The target was a diguanylate cyclase (GGDEF) domain-containing protein from Clostridia, possibly represented here by a single domain. Its site spanned a set of β-strands and the loops and helices around them, and the binder was a helical miniprotein of 65 residues. All structures and binding effects were predicted by computation, and none was measured experimentally.

Target sequence: MQMLEQETERVKRNRRPFSLIMFDLDHFKKVNDRFGHAAGDMVLKSVADTVKERIRKTDCFARWGGEEFIILLPETSLNNAVDLAEELRKQISRMELQGIGDVTASFGVTEYRDTDTIDTVLIRVDNMLYEAKGAGRNCVKSE

Starting binder sequence: MTEEELDELSKKAVKAFLRLILSEEWKNLSEEEKEEIAKQFQEEIDEIGELKKKARKKKEKKKKQ

A model of the two together, with the target as the first chain:
């Protein structure tokens, strides 16, 4: 009995977690307005390079729409996804952007739950991003 | 295609990948198979991004004329 319970607990703990990061470049419209869309494209390329250098081959990075991006992190716990988001936040703030100045990003992070649909997990990560923007930007919020 | 239409196409691709990684089929794939499939999705998403950039540049060029 105790041995079966331990094996069941081990299987649950070995269940493959899945996390999402959604992020938005802070004040990106101002970059385009002040420096033009070519400069904005350069910023977007630098962000993409930064993200792609840090994620695994099984991860996915996509533009979600407008100025928002999403990172899909199979087999990644919430805590590890938050650590990645914080690392990305710091690296984006340090990018060399040839006269554009400092660019920052705000991040929402969540872990897929057994009770989620695709829509509910996407809504939750978007809500976390919204909270990061409301908390003053250039930060990570997770749930 | 407009930038808005390309955004929706990108969202559909991301949701399709989400459905796959949450599936029993994904669970049973080798690490190498997972990496190859993820690479293919990433290439498709990157292509959509390039099309969006082209659509924006075409719109800007037309506006100047």
């Amino acid at each position: 009995m105790q041995m079966l319970e331990q094996e069941t607990e081990r299987v649950k703990r070995n269940r493959r977690p899945f996390s999402l990061i959604m992020f938005d470049l802070d004040h990106f419209k101002k970059v385009n307005d002040r420096f033009g869309h070519a400069a904005g494209d350069m910023v977007l390329k630098s962000v993409a390079d930064t993200v792609k250098e840090r994620i695994r081959k099984t991860d996915c990075f996509a533009r979600w729409g407008g100025e928002e991006f999403i990172i899909l992190l199979p087999e990644t716990s919430l805590n590890n996804a938050v650590d990645l988001a914080e690392e990305l936040r710091k690296q984006i703030s340090r990018m060399e952007l040839q006269g554009i100045g400092d660019v920052t990003a705000s991040f929402g992070v969540t872990e897929y739950r057994d009770t989620d649909t695709i829509d509910t997990v996407l809504i939750r990560v978007d809500n976390m991003l919204y909270e990061a923007k409301g908390a003053g930007r250039n930060c990570v919020k997770s749930e | 295609m407009t930038e808005e239409e390309l955004d929706e196409l990108s969202k559909k691709a991301v949701k399709a990948f989400l459905r796959l990684i949450l599936s029993e089929e994904w669970k049973n794939l080798s690490e190498e198979e997972k990496e190859e499939i993820a690479k293919q999705f990433q290439e498709e998403i990157d292509e959509i991004g390039e099309l969006k950039k082209k659509a924006r540049k075409k719109k800007e060029k037309k506006k100047k004329q």

In the starting model, the binder's first helix lay across target F18, C60, W64, L72, I118 and L122. A short second helix led into a third, which ran past target T58, A62 and H37. A script chose the mutations, all in the binder, and each step was built on and compared with the running best.

Step 1, F17S+L22F, was predicted to bind far worse than the start. Binder F17 had packed against target C60 and L72, whereas serine only grazed L72. The new F22 kept the leucine's contacts with target F18 and Y112 and added I118. Removing a ring from a hydrophobic surface was the likelier cause, although the mutations were not separated.

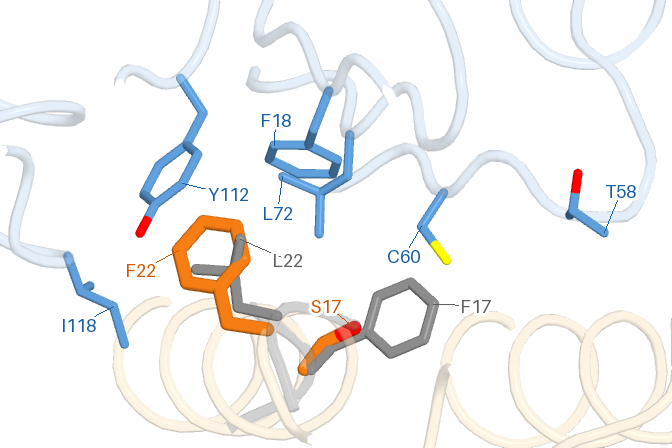
F17S and L22F with target F18, C60, L72, Y112 and I118, showing old side chains in gray, new ones in orange and target residues in blue. Here and below, any dashes link polar atoms that lie close in one sampled model; the text follows the consensus of the predictions, so the two can differ.

In step 2, K27E+K34L, predicted affinity decreased. Binder E27 packed against target R16 and hydrogen-bonded to it through the backbone. Leucine at 34 escaped the lysine's like-charge approach to R16 but gave up its salt bridge to target E75. Farther away, binder D7 stopped packing against target G65.

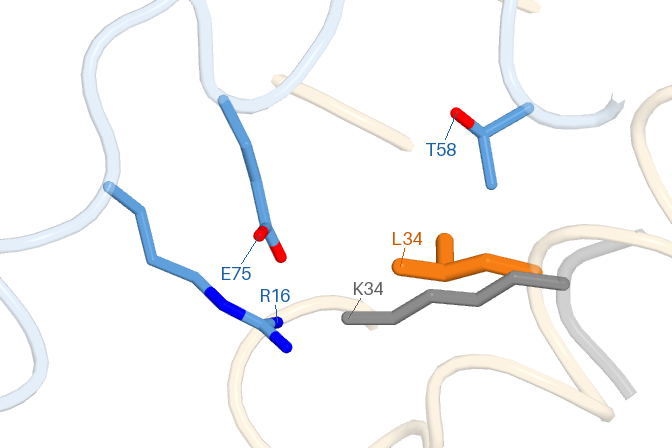
K34L with target R16, T58 and E75.

Step 3, K15M+W26E, came out far behind in the prediction. Methionine at 15 retained target L122 and added I118. Binder W26 had made no steady target contact, and the glutamate replacing it paired with target R16 but sat near the like-charged E75. That repulsion, or the loss of a large ring supporting the binder's own fold, may have been responsible.

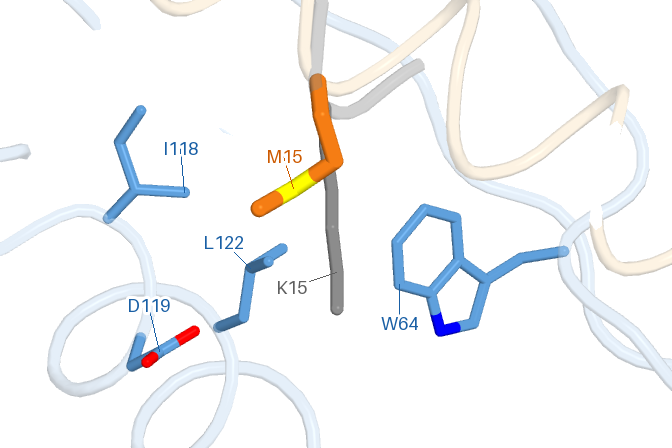
K15M with target W64, I118, D119 and L122.

With K11Q+I21K, step 4 was predicted to bind worse. Both new residues kept the old packing and gained hydrogen bonds to the target backbone, Q11 at W64 and K21 at T58. However, binder F17 and L18 lost target L72, and L18 also lost L122. A charge beside target F18 and P74 may have unsettled this nonpolar patch.

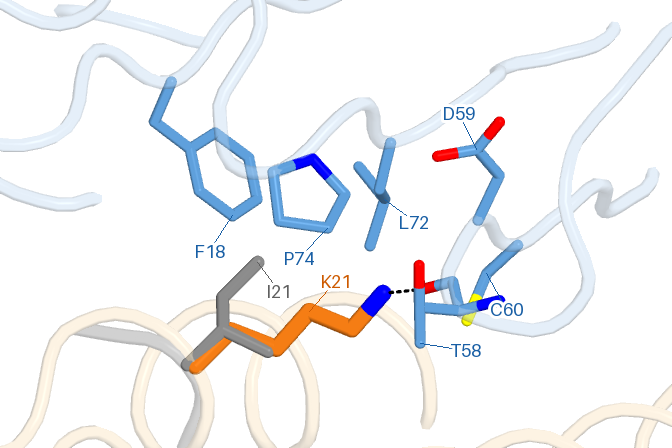
I21K with target F18, T58, L72 and P74.

Step 5, K34R+K53A, left predicted affinity about the same. Arginine reproduced both the lysine's salt bridge to target E75 and its proximity to R16, while binder K53 had only brushed target D41 and had little to lose.

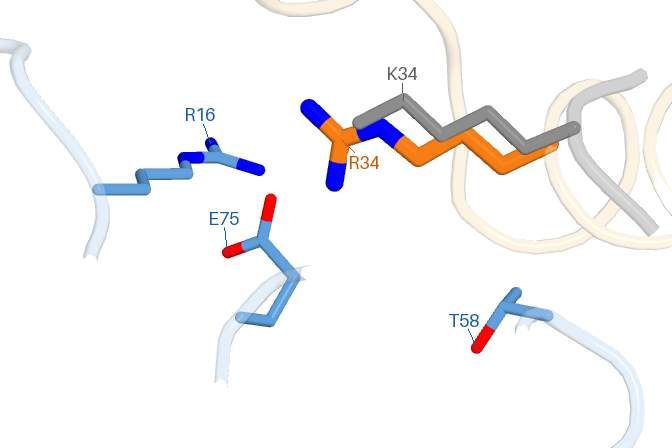
K34R with target R16, T58 and E75.

Predicted affinity fell in step 6, E35L+Q42M. Leucine packed against target K57 and T58 as glutamate had, but without a charge to complement K57. Methionine packed against target C60 and F61 but could not replace the glutamine's hydrogen bond to the F61 backbone, and binder I21 lost target P74. Added hydrophobicity seemed a poor exchange for these polar groups.

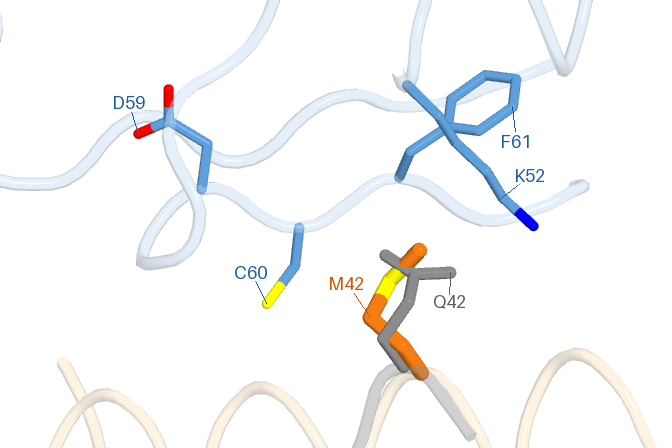
Q42M with target K52, D59, C60 and F61.

Step 7, I21V+K27E, came out ahead in the prediction, and both mutations were carried into a new running best. The smaller valine still packed against target F18 and P74, and binder F17 now reached P74 too, although L18 lost target L122. Binder E27 only skimmed the target loop from R13 to R16, but an acid plausibly suited this arginine-rich stretch better than lysine. Neither mutation could be credited alone.

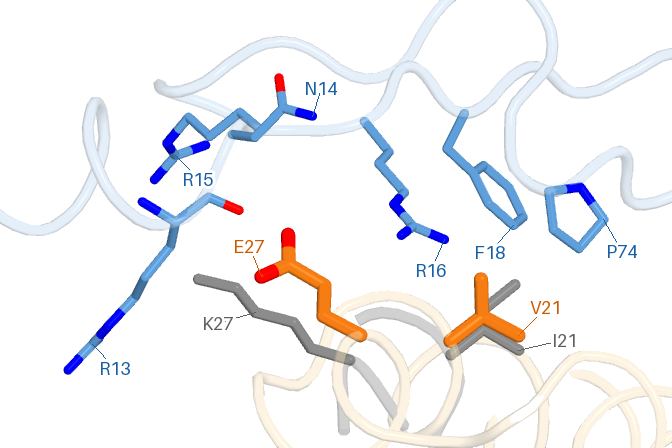
I21V and K27E with target R13, N14, R15, R16, F18 and P74.

In step 8, F17Y+L18Y came out level with the running best in the prediction. Binder Y17 kept target C60 and hydrogen-bonded to the T58 backbone, but lost L72 and P74. Binder Y18 added target Y112 and V121 to F18 and I118, while nearby K15 and R19 lost packing. Gains and losses apparently cancelled.

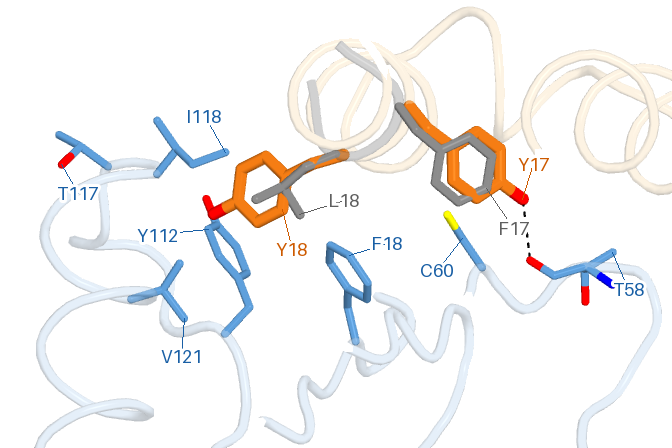
F17Y and L18Y with target F18, T58, C60, Y112, I118 and V121.

Step 9, E35W+E60K, was predicted to bind far worse. Tryptophan added target T58 to the existing K57 contact, and position 60 scarcely met target H37 with either side chain. Binder K15 lost target W64. These shifts explained little, though removing acids opposite a partly basic surface may have mattered.

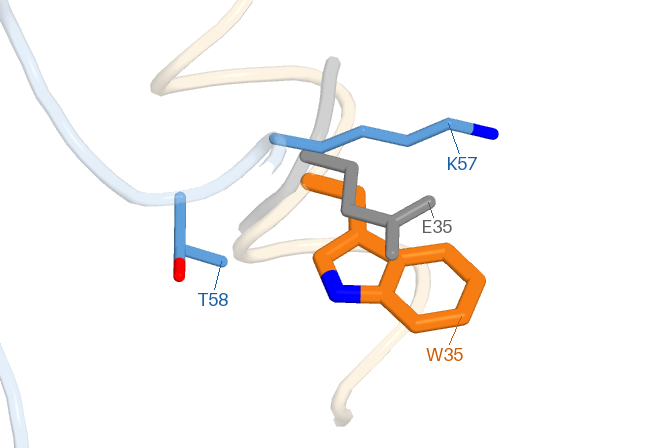
E35W with target K57 and T58.

Predicted affinity hardly moved in step 10, K34A+I45V. Valine still packed against target A62, and contacts elsewhere were both gained and lost. Alanine gave up the salt bridge to target E75 along with the repulsion from R16, suggesting that the bridge was dispensable and that its loss alone did not explain step 2.

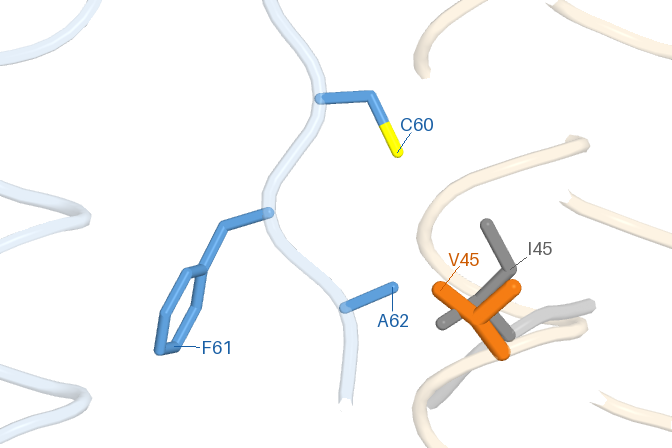
I45V with target C60, F61 and A62.

In step 11, V14A+I45F, predicted affinity increased, and the pair joined the running best. Alanine kept target W64 but no longer reached I70 or L72. Phenylalanine at 45 extended from target A62 to C60, while binder Q42 gained packing against target F61 and binder R56 against H37. The larger ring may have covered the strand surface more fully, with alanine possibly making room.

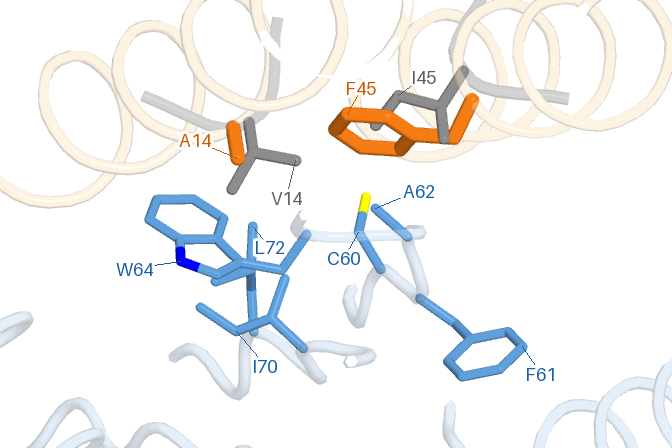
V14A and I45F with target C60, F61, A62, W64, I70 and L72.

Step 12, D7F+K11R, fell behind in the prediction. Phenylalanine packed against target R63, G65 and G66 but lacked the aspartate's hydrogen bond to the G66 backbone. Binder R11 kept target W64 and added a hydrogen bond to its backbone. The glycine-containing turn probably preferred a small polar partner to a ring.

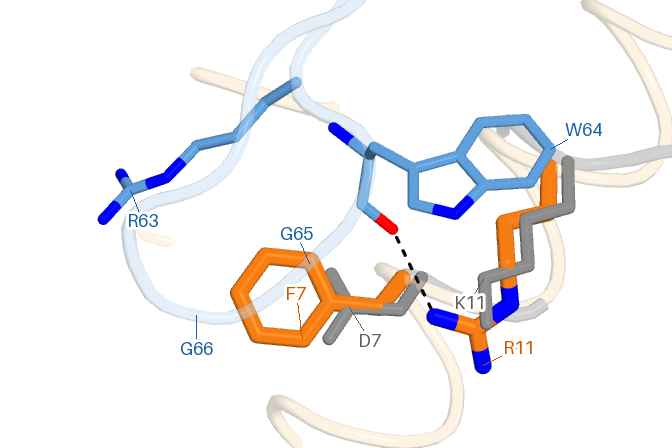
D7F and K11R with target R63, W64, G65 and G66.

Step 13, K11R+K34R, was predicted to bind about as well as the running best. Binder R11 again hydrogen-bonded to target W64. Binder R34 lost the bridge to target E75 and approached R16, while binder W26 gained a hydrogen bond to E75. Tolerance of K11R here pointed to D7F as the liability in step 12.

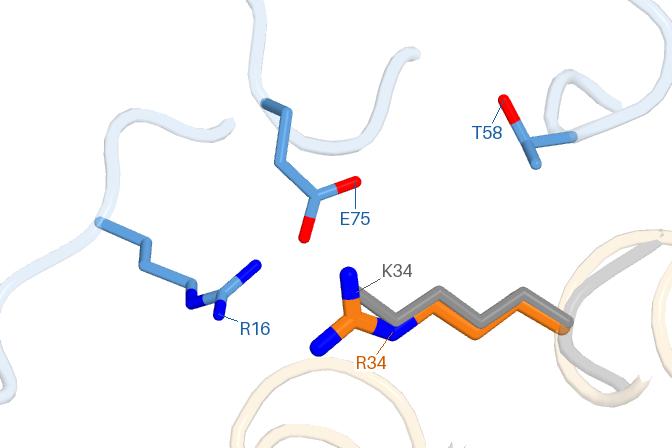
K34R with target R16, T58 and E75.

Predicted affinity dropped sharply in step 14, E24Y+W26I. Position 24 had no steady target contact before or after. Binder W26 had by now settled against target P74, and isoleucine lost that contact. Together with step 3, this suggested a need for tryptophan, perhaps partly to brace the binder itself, though both replacements came with other mutations.

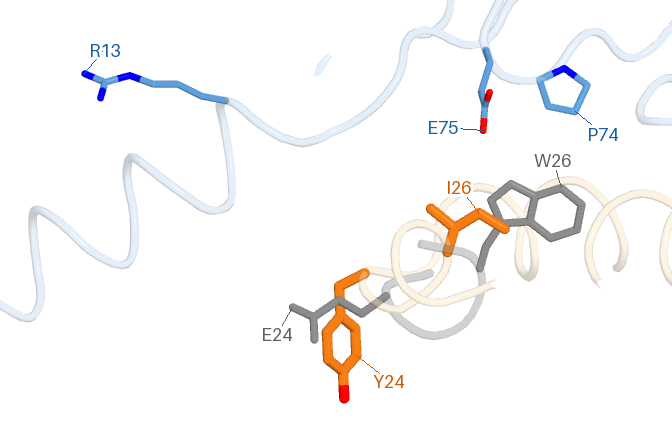
E24Y and W26I with target R13, P74 and E75.

Step 15, R19M+E27I, made little difference to predicted affinity. Methionine packed against target I118 as arginine had. Isoleucine abandoned the salt bridge that binder E27 made with target R16 in the running best, so that pairing appeared inessential.

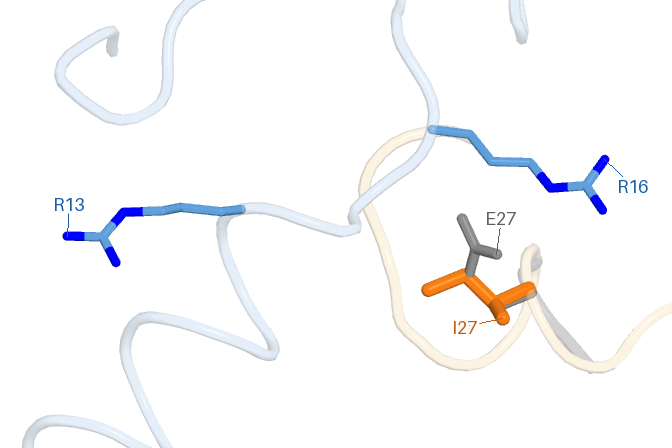
E27I with target R13 and R16.

Step 16, V21I+E31T, was also roughly even in the prediction. The restored isoleucine covered target F18 and P74, and threonine removed a like-charge approach to target E75. Binder L18 and L22 gained packing against target L20 and I118, respectively. Either branched side chain seemed acceptable at 21, leaving the source of the step 7 gain unresolved.

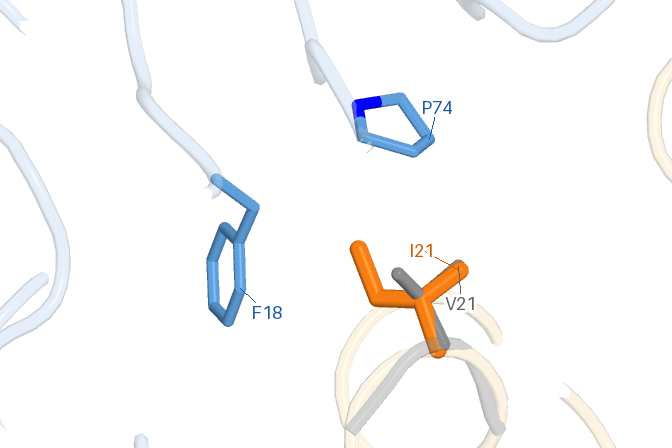
V21I with target F18 and P74.

With A38Q+E60Y, step 17 came out far behind in the prediction. Glutamine spread from target T58 across K57 to C60, while tyrosine kept packing against target H37 but lost the glutamate's hydrogen bond to it. Binder W26 lost target P74 and binder R56 stopped packing against H37. Crowding at 38 may have displaced the helix, although step 9 had also fared badly without binder E60.

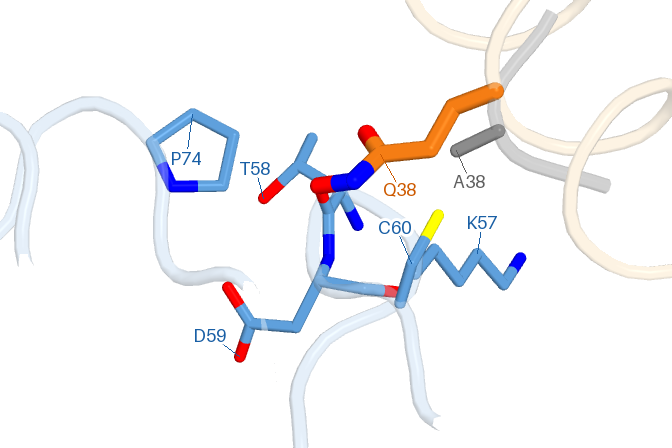
A38Q with target K57, T58, D59, C60 and P74.

In step 18, A14V+R19E, predicted affinity was essentially unchanged. Valine regained target I70 and L72, and glutamate still packed against target I118 despite the charge reversal. Since valine returned at no evident cost, F45 was the likelier source of the step 11 gain.

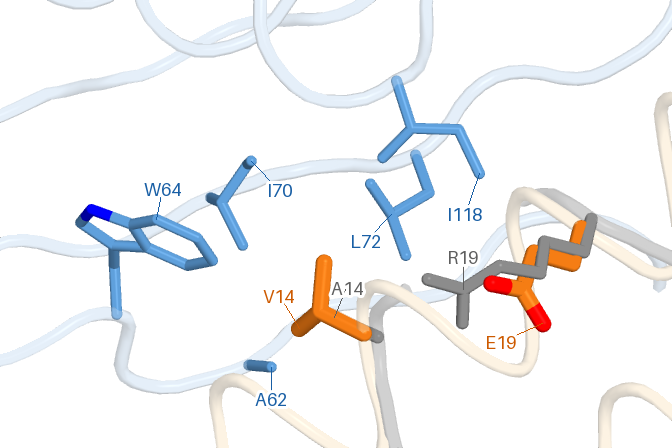
A14V and R19E with target A62, W64, I70, L72 and I118.

Step 19, A14D+F17H, was predicted to bind far worse. Aspartate remained against target W64, placing a charge on a hydrophobic surface. The more polar histidine kept target C60 and L72 but lost P74. Both mutations plausibly raised the cost of excluding water from the interface.

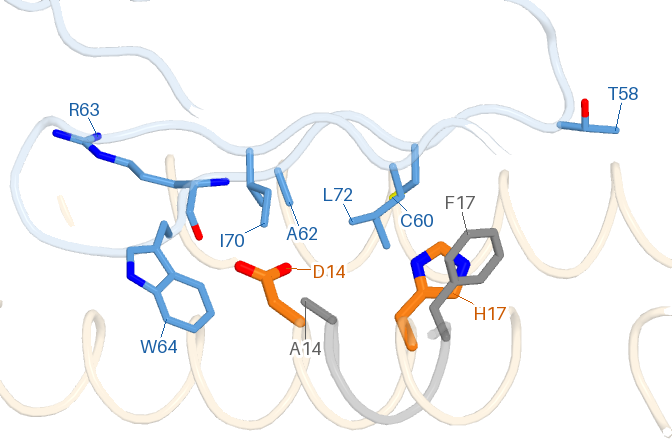
A14D and F17H with target C60, A62, W64, I70 and L72.

The best design overall was that of step 11, carrying V14A+I21V+K27E+I45F. It was predicted to bind far better than the start, and its interface was modelled with confidence.

Final binder sequence: MTEEELDELSKKAAKAFLRLVLSEEWENLSEEEKEEIAKQFQEEFDEIGELKKKARKKKEKKKKQ

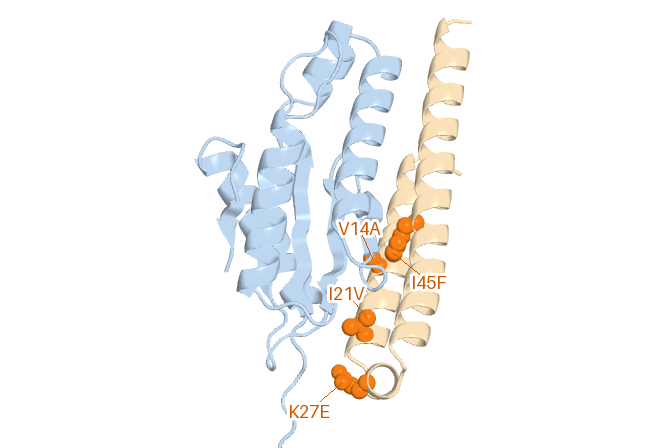
The final complex, with the target in pale blue, the binder in pale orange and side chains that differ from the start as orange spheres.

Overall, the predictions favored a hydrophobic center on the target's strands. On the binder, this meant phenylalanine or tyrosine at 17 over target C60, phenylalanine at 45 over C60 and A62, alanine or valine at 14 against W64, and valine or isoleucine at 21 against F18 and P74. Binder L18 and L22 extended this surface toward target I118 and Y112, and W26 rested on P74.

At the edges, the predictions favored keeping binder D7 and Q42 for hydrogen bonds to the backbone of target G66 and F61, the acids E35 and E60 near target K57 and H37, and the small A38 against target T58. Binder positions 19, 27, 31 and 34 were more permissive. Because mutations came in pairs, these assignments remained inferences, but the predictions argued against charges at 14 or 21, serine or histidine at 17, added bulk at 38, loss of W26, and trading the polar anchors for hydrophobic contact.